# Substitutions in a nanobody directed against a DUF4878 domain-containing protein

The target was a DUF4878 domain-containing protein.

Target sequence: MKHLVICSLVLLFISCSQTKNLSPAETATIVAKSFFTKDEPVLKKHTTAEGYSSLITVQNMMPDSDKVIEVEILDEAIDKEIAWVKYKTTYDGKPGVFKLVKDNGQWMVTSKGPRERGPF

Starting nanobody: ELQLVESGGGLVQAGGSLTVSCAASGRTSSINIMGWSRQAPGKERELVAVIWSDGSTKYADTVKGRFTISRDNAKNTLYLQMNSLKPEDTAMYYCAANLPGDPAGVYWGQGTQVTVSG

The two are predicted to dock like this:
Amino acid sequence: MKHLVICSLVLLFISCSQTKNLSPAETATIVAKSFFTKDEPVLKKHTTAEGYSSLITVQNMMPDSDKVIEVEILDEAIDKEIAWVKYKTTYDGKPGVFKLVKDNGQWMVTSKGPRERGPF
Amino acid sequence: ELQLVESGGGLVQAGGSLTVSCAASGRTSSINIMGWSRQAPGKERELVAVIWSDGSTKYADTVKGRFTISRDNAKNTLYLQMNSLKPEDTAMYYCAANLPGDPAGVYWGQGTQVTVSG
């Protein structure tokens, strides 16, 4: 019966880790998908206040689309508490770049400065 | 790099007209959407008008019938013609541009102040 106890503890740790410690790439995937599908509760959960405000402004400018949205991660760069993720979606197939910051142990998409392009 | 520079703001009496302009320079070939937003003191920034690359437009309800957005692609210049101005139109007016596929990459200008007196 010791194997059943070990399996239960491992499952609990894996579940807690995945809930709290999404990677920058996983966070960017959630944000890109929620942005293009207009899932605002999910978008807000994974963005800083500044990031959410900026993305909602852009979302209101975008034409409607009925495409199925899939996200492809093209590159990821992590430097301490800052990360950059390059991606594309089936929306138009053109690359986008998110800046992320780590806030209270969780990666969050935030706003970029006007000249801030990332490492790509 | 894409740069946006607004101009044409100023002081105008209520009922008057004003045109603000936004000159785009740099990497302008990929701009799909341009627009005007405004921010009054103590208020959140609000969308005023949008023009898409196909020439279609969208306006906030508060400015419909009074404001006209247009774009001169040859000059890479965006315009906002503002007629029948009201004191509540007083705000900093910001030009915005978005690249396709990069929603986090909204380019903003520095803004131009419009003040409507009376």
């Amino acid at each position: 019966m010791k194997h059943l106890v070990i399996c239960s503890l491992v499952l609990l740790f894996i579940s807690c880790s995945q809930t709290k410690n999404l990677s920058p790439a996983e966070t960017a995937t959630i944000v890109a998908k929620s942005f293009f599908t207009k899932d605002e509760p999910v978008l807000k959960k994974h963005t800083t206040a500044e990031g959410y405000s900026s993305l909602i402004t852009v979302q209101n400018m975008m034409p409607d689309s009925d495409k199925v949205i899939e996200v492809e991660i093209l590159d990821e760069a992590i430097d301490k508490e800052i990360a950059w993720v390059k991606y594309k979606t089936t929306y138009d197939g053109k690359p986008g770049v998110f800046k992320l910051v780590k806030d209270n142990g969780q990666w969050m998409v935030t706003s970029k400065g006007p000249r801030e392009r990332g490492p790509f | 790099e894409l740069q946006l520079v607004e101009s044409g703001g100023g002081l105008v009496q209520a009922g008057g007209s004003l045109t603000v302009s936004c000159a785009a320079s740099g990497r302008t070939s990929s701009i799909n959407i341009m627009g005007w937003s405004r921010q009054a003191p103590g208020k959140e920034r609000e969308l005023v008008a949008v023009i898409w690359s196909d020439g279609s437009t969208k306006y906030a309800d508060t400015v419909k019938g009074r404001f006209t957005i247009s774009r001169d692609n040859a000059k890479n210049t965006l315009y906002l013609q503002m007629n029948s101005l009201k004191p509540e139109d007083t705000a900093m007016y910001y030009c915005a541009a978005n690249l396709p596929g990069d929603p986090a990459g909204v380019y903003w200008g520095q803004g131009t102040q419009v003040t409507v007196s009376g």

All structures and effects described here were predicted by a model rather than measured, and real binding may differ.

## 1. A104Y

The CDR3 substitution A104Y was predicted to impair binding relative to the starting design, the initial baseline. Alanine had rested against target F98. The mutant could not be placed reliably, so the tyrosine's contacts remained unknown.

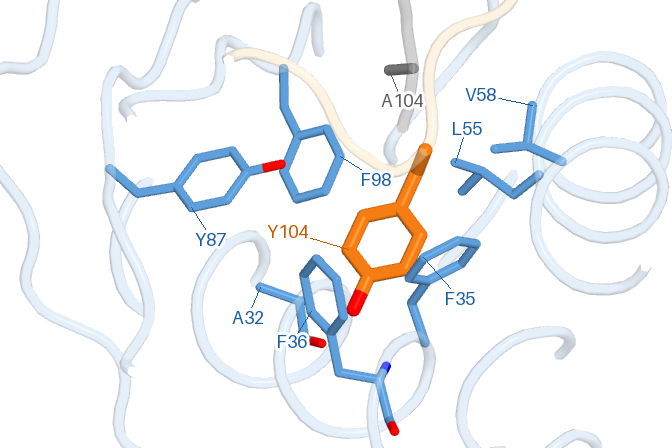
A104Y overlaid on the baseline pose, with the old side chain gray, the new one orange, and target residues, including L55 and F98, blue. The close-ups each come from a single predicted structure, whose polar contacts are dashed; the discussion ignores those that don't recur across predictions.

## 2. G35Y/P103T

Predicted affinity was lower for G35Y/P103T. G35 in CDR1 had made no consistent contact, whereas P103 in CDR3 had lain against target F35, F36 and L55. Polar threonine may have suited that hydrophobic patch poorly, but the mutant's placement was uncertain and neither substitution was tested alone.

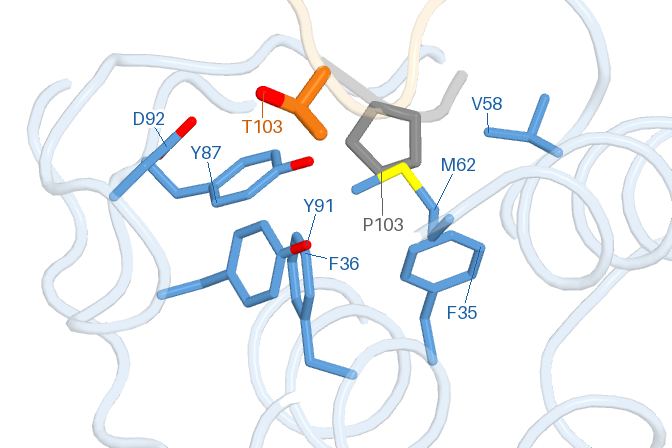
P103T overlaid on the baseline pose, near target F35, F36 and Y87.

## 3. A104P

A104P was computed to be unfavorable. Replacing the alanine beside target F98 with proline removed a backbone NH and may have constrained CDR3, although no dependable complex emerged to confirm this.

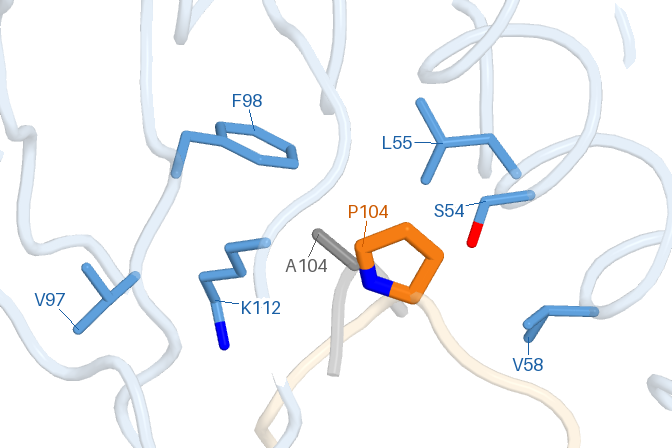
A104P with target L55, V97 and F98.

## 4. P100E

P100E, in CDR3, reduced predicted binding. Proline had only grazed target D92, K94 and P95, and the mutant's orientation was unresolved, so contacts did not explain the loss.

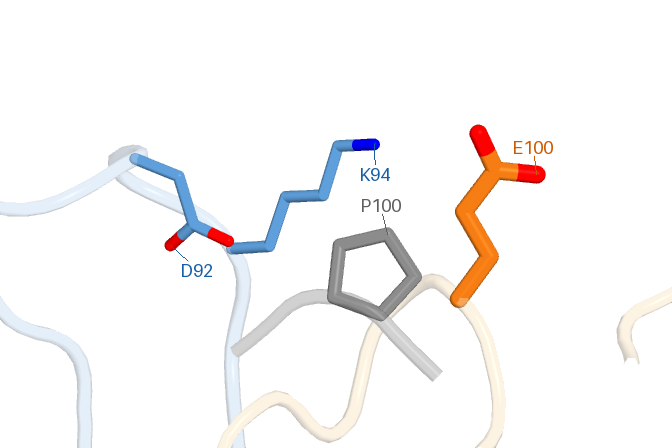
P100E beside target D92 and K94.

## 5. I33V/D102E

The conservative pair I33V/D102E was predicted to weaken binding. I33 in CDR1 had touched target M61 and M62, while D102 in CDR3 had contacted target G96, hydrogen-bonded to the V97 backbone and formed a salt bridge with K112. Shortening one side chain or lengthening the other could have disturbed this fit; the mutant gave no reliable complex.

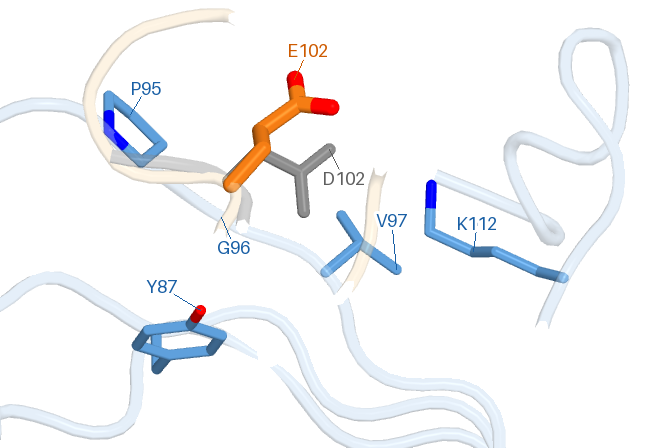
D102E with target G96, V97 and K112.

## 6. P103L/G105Y

P103L/G105Y, both in CDR3, was predicted to improve binding greatly and became the baseline. Leucine kept proline's contacts with target F35 and F36, exchanged L55 for A32, Y87 and F98, and hydrogen-bonded to Y87 through its backbone. Where glycine had merely brushed target K112, Y105 lay along K112, G113 and P114.

Binder A96 and V106 also reached target M61, and V106 met target T57, although binder D102 lost its contacts with target G96 and V97. Greater burial of nonpolar surface plausibly explained the gain, which could not be assigned to either substitution alone.

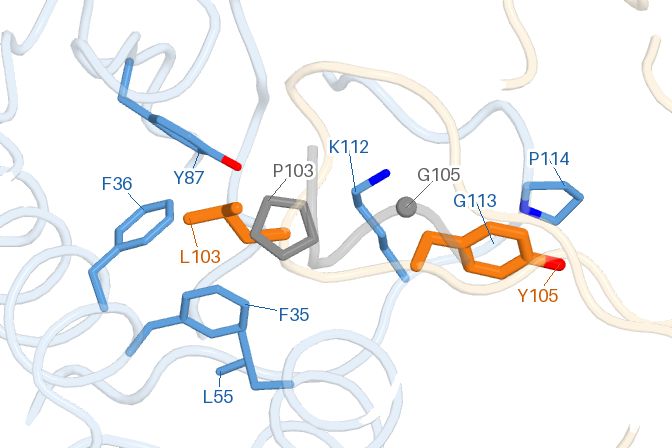
P103L/G105Y with target F35, F36, Y87, K112 and P114.

## 7. W52R

In CDR2, W52R lowered predicted affinity. Tryptophan had covered target M61, M62 and P63 and hydrogen-bonded to the M61 backbone. Arginine bonded to both methionine backbones but packed only against P63, and binder A96 and V106 lost contact with target M61. The extra hydrogen bonding apparently could not replace aromatic packing.

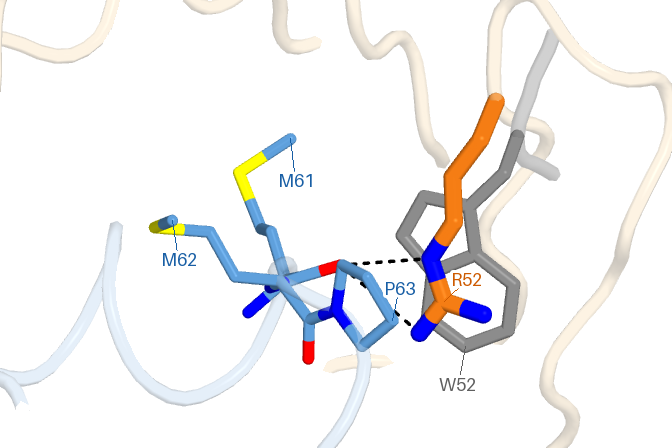
W52R beside target M61, M62 and P63.

## 8. G101R

The CDR3 mutant G101R was computed to be unfavorable. The glycine backbone had hydrogen-bonded to target Y87 and D92; arginine lost those bonds and leaned on K94 instead. Binder L103 also withdrew from target A32, suggesting that the new side chain unseated the loop.

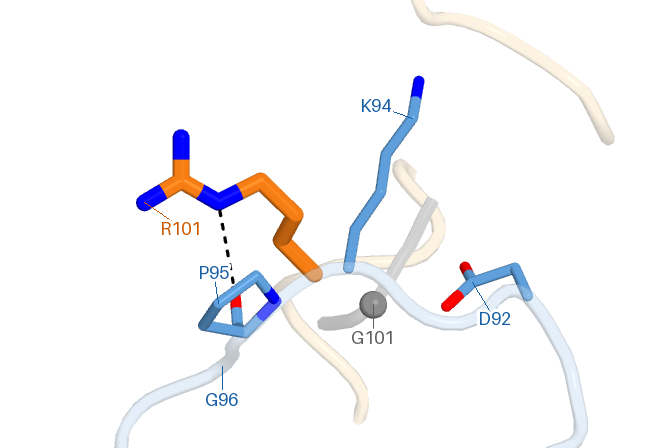
G101R with target D92, K94 and P95.

## 9. G101A

G101A was predicted to impair binding. Alanine preserved the backbone bonds to target Y87 and D92 and added contact with K94, yet binder L103 again lost target A32. Even a methyl group seemed enough to disturb the nearby leucine.

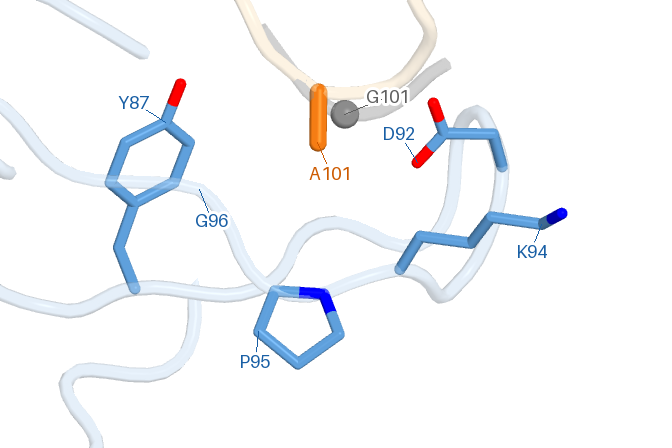
G101A with target Y87, D92 and K94.

## 10. A104Y

On the P103L/G105Y baseline, A104Y left predicted binding essentially unchanged and was not retained. Alanine had touched only target F98, whereas tyrosine also reached S54, L55, V109, T110 and K112 and hydrogen-bonded to the K99 and T110 backbones. Losses elsewhere may have cancelled these gains: binder I33 and A96 parted from target M62 and M61, respectively, and binder L103 lost its bond to target Y87.

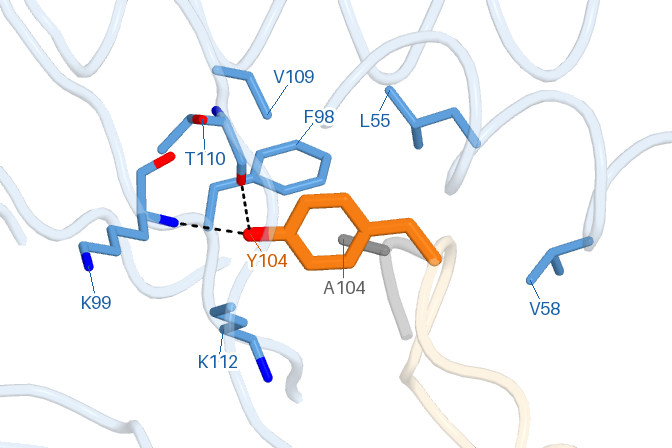
A104Y among target L55, F98, K99 and T110.

## 11. A104N

Predicted affinity was higher with A104N, which joined the baseline. Asparagine kept the contact with target F98, added S54 and L55, and hydrogen-bonded to the T110 backbone, while framework W108 of the binder lost target T57. The compact amide appeared to suit this partly polar site without the losses that accompanied tyrosine.

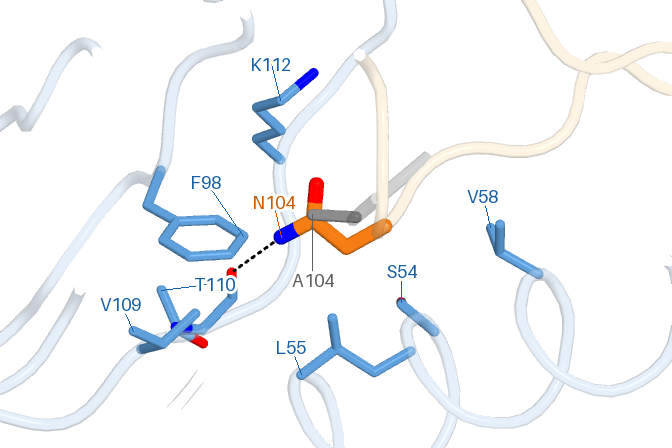
A104N among target S54, L55, F98 and T110.

## 12. P100E

Introduced into this baseline, P100E was predicted to strengthen binding and was carried forward. Glutamate lay against target K94, as proline had, so contacts did not explain the gain. Attraction to the lysine or a freer backbone may have helped, though no salt bridge appeared. The opposite result in mutant 4 suggested a dependence on the rest of CDR3.

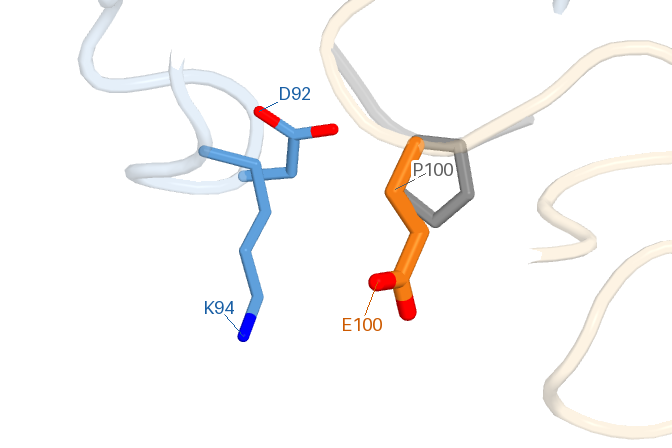
P100E with target D92 and K94.

## 13. K58L/A96V

Predicted binding was reduced by K58L/A96V. In CDR2, leucine lost lysine's hydrogen bond to the target N60 backbone and found no lasting contact. At the base of CDR3, valine touched target M61 as alanine had. The missing bond was a plausible cause, but the substitutions were not separated.

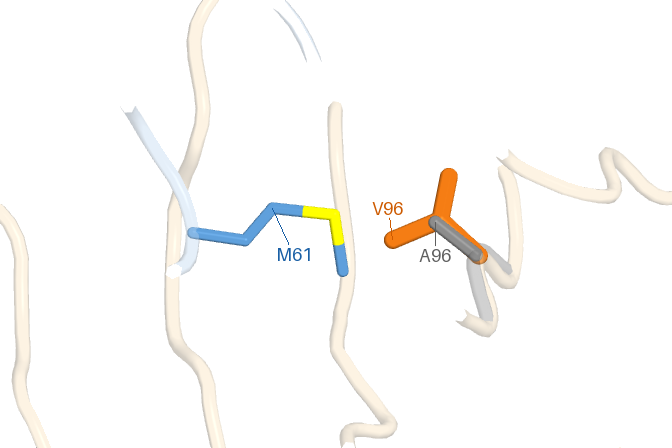
A96V beside target M61.

## 14. Y105D

Y105D was predicted to weaken binding. Aspartate traded the ring's contacts with target G113 and P114 for packing and a salt bridge with K112, and binder V106 lost target V58. This target loop seemed better served by a broad aromatic surface than by another charge pair.

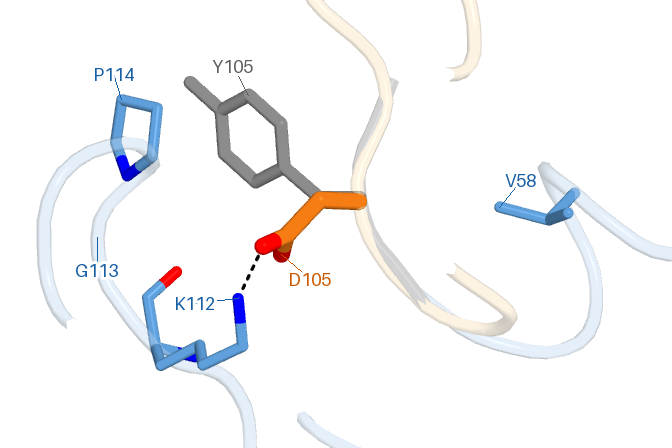
Y105D with target K112, G113 and P114.

## 15. G101W

For G101W, predicted affinity was lower. The indole reached target M62, P63, Y91 and D92, but the backbone bonds to target Y87 and D92 disappeared, as did the bond from binder L103 to Y87. As with arginine and alanine, new side-chain contacts apparently came at the expense of the loop's fit.

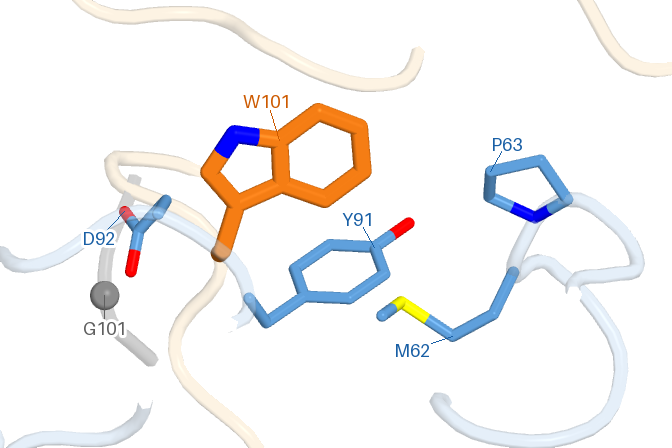
G101W near target M62, P63, Y91 and D92, with the baseline overlaid on the mutant pose.

## 16. L103K/V106F

The CDR3 pair L103K/V106F was computed to be strongly unfavorable. Leucine had occupied the target's aromatic pocket around F35, F36, Y87 and F98, and valine had rested on target T57, V58 and M61. A buried charge or an oversized ring could have been responsible, but the double mutant could not be positioned with confidence.

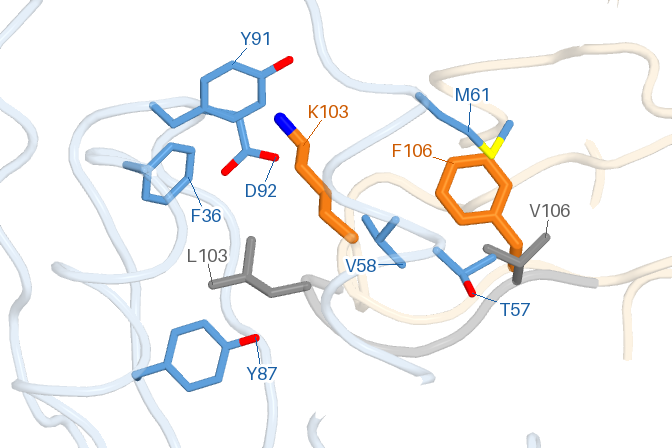
L103K/V106F overlaid on the baseline pose, with target F36, T57, V58, M61 and Y87.

## 17. N104A

The reversion N104A reduced predicted binding. Alanine retained target F98 but gave up S54 and L55, supporting the inference from mutant 11 that asparagine filled this site better.

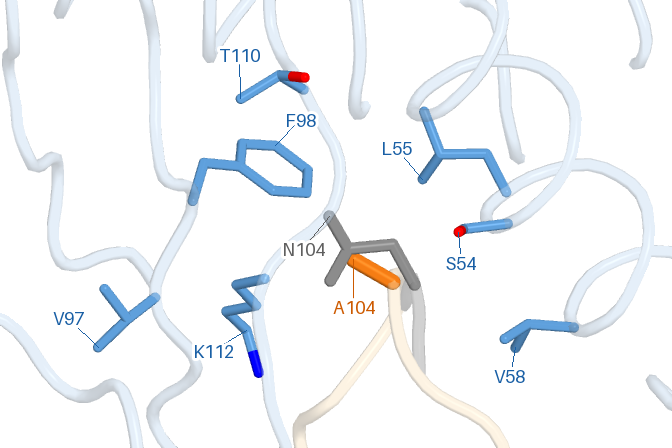
N104A with target S54, L55 and F98.

## 18. L103D

L103D was predicted to impair binding severely. The nanobody shifted, and aspartate formed a salt bridge with target K112 instead of occupying leucine's pocket. Binder G101 lost its bonds to target Y87 and D92, while binder E100 gained a salt bridge with target K94. The new charge pairs apparently could not offset the lost packing and hydrogen bonds.

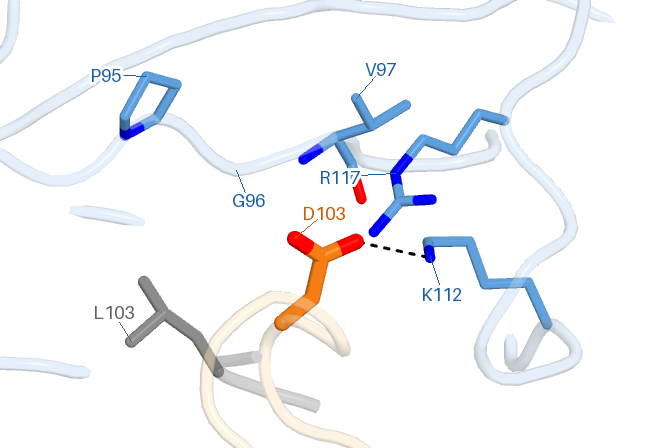
L103D near target V97 and K112, with the baseline overlaid on the mutant pose.

## 19. L103I

With L103I, predicted affinity was much lower. Isoleucine still met target F35, F36 and F98 and added L55, but lost A32 and Y87, and the backbone hydrogen bonds from binder positions 101 and 103 vanished. Hydrophobicity alone thus seemed insufficient; branching next to the backbone may have kept the loop from seating.

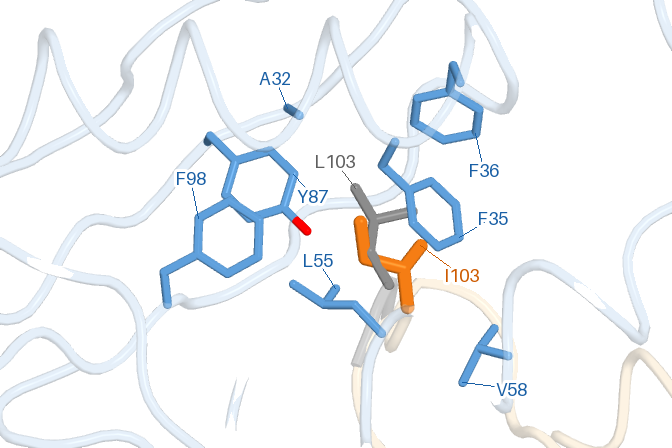
L103I among target A32, F35, F36, Y87 and F98.

## The final design and the target's preferences

The best design was mutant 12, which carried P100E/P103L/A104N/G105Y. Its interface was modelled with confidence, and its predicted binding was far stronger than that of the starting nanobody.

Final sequence: ELQLVESGGGLVQAGGSLTVSCAASGRTSSINIMGWSRQAPGKERELVAVIWSDGSTKYADTVKGRFTISRDNAKNTLYLQMNSLKPEDTAMYYCAANLEGDLNYVYWGQGTQVTVSG

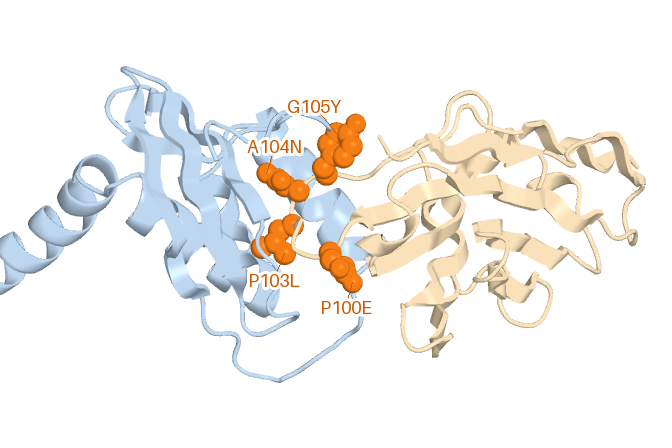
The final complex, with the target pale blue, the binder pale orange and the P100E/P103L/A104N/G105Y side chains as orange spheres.

The predictions favored a CDR3 anchored by leucine at 103, set among target A32, F35, F36, Y87 and F98, with glycine at 101 bonding through its backbone to target Y87 and D92. Around this core they preferred a compact amide at 104 against target S54, L55 and F98, and an aromatic ring at 105 over target G113 and P114. Glutamate at 100, beside target K94, helped only in the remodelled loop.

Binder W52, preferred over arginine, joined the nonpolar I33, L47, V50, A96 and V106 around target M61. Binder D102 paired with target K112, and binder K58 bonded to the target N60 backbone. Apart from W52, these supporting positions were never varied singly, so their requirements were less certain.

The predictions argued against charge or β-branching at 103, a side chain at 101, and charged replacements for the aromatics at 52 and 105. Proline at 104 was also disfavored in the starting loop. Added contacts brought no predicted benefit when they cost the leucine's packing or the backbone hydrogen bonds around it.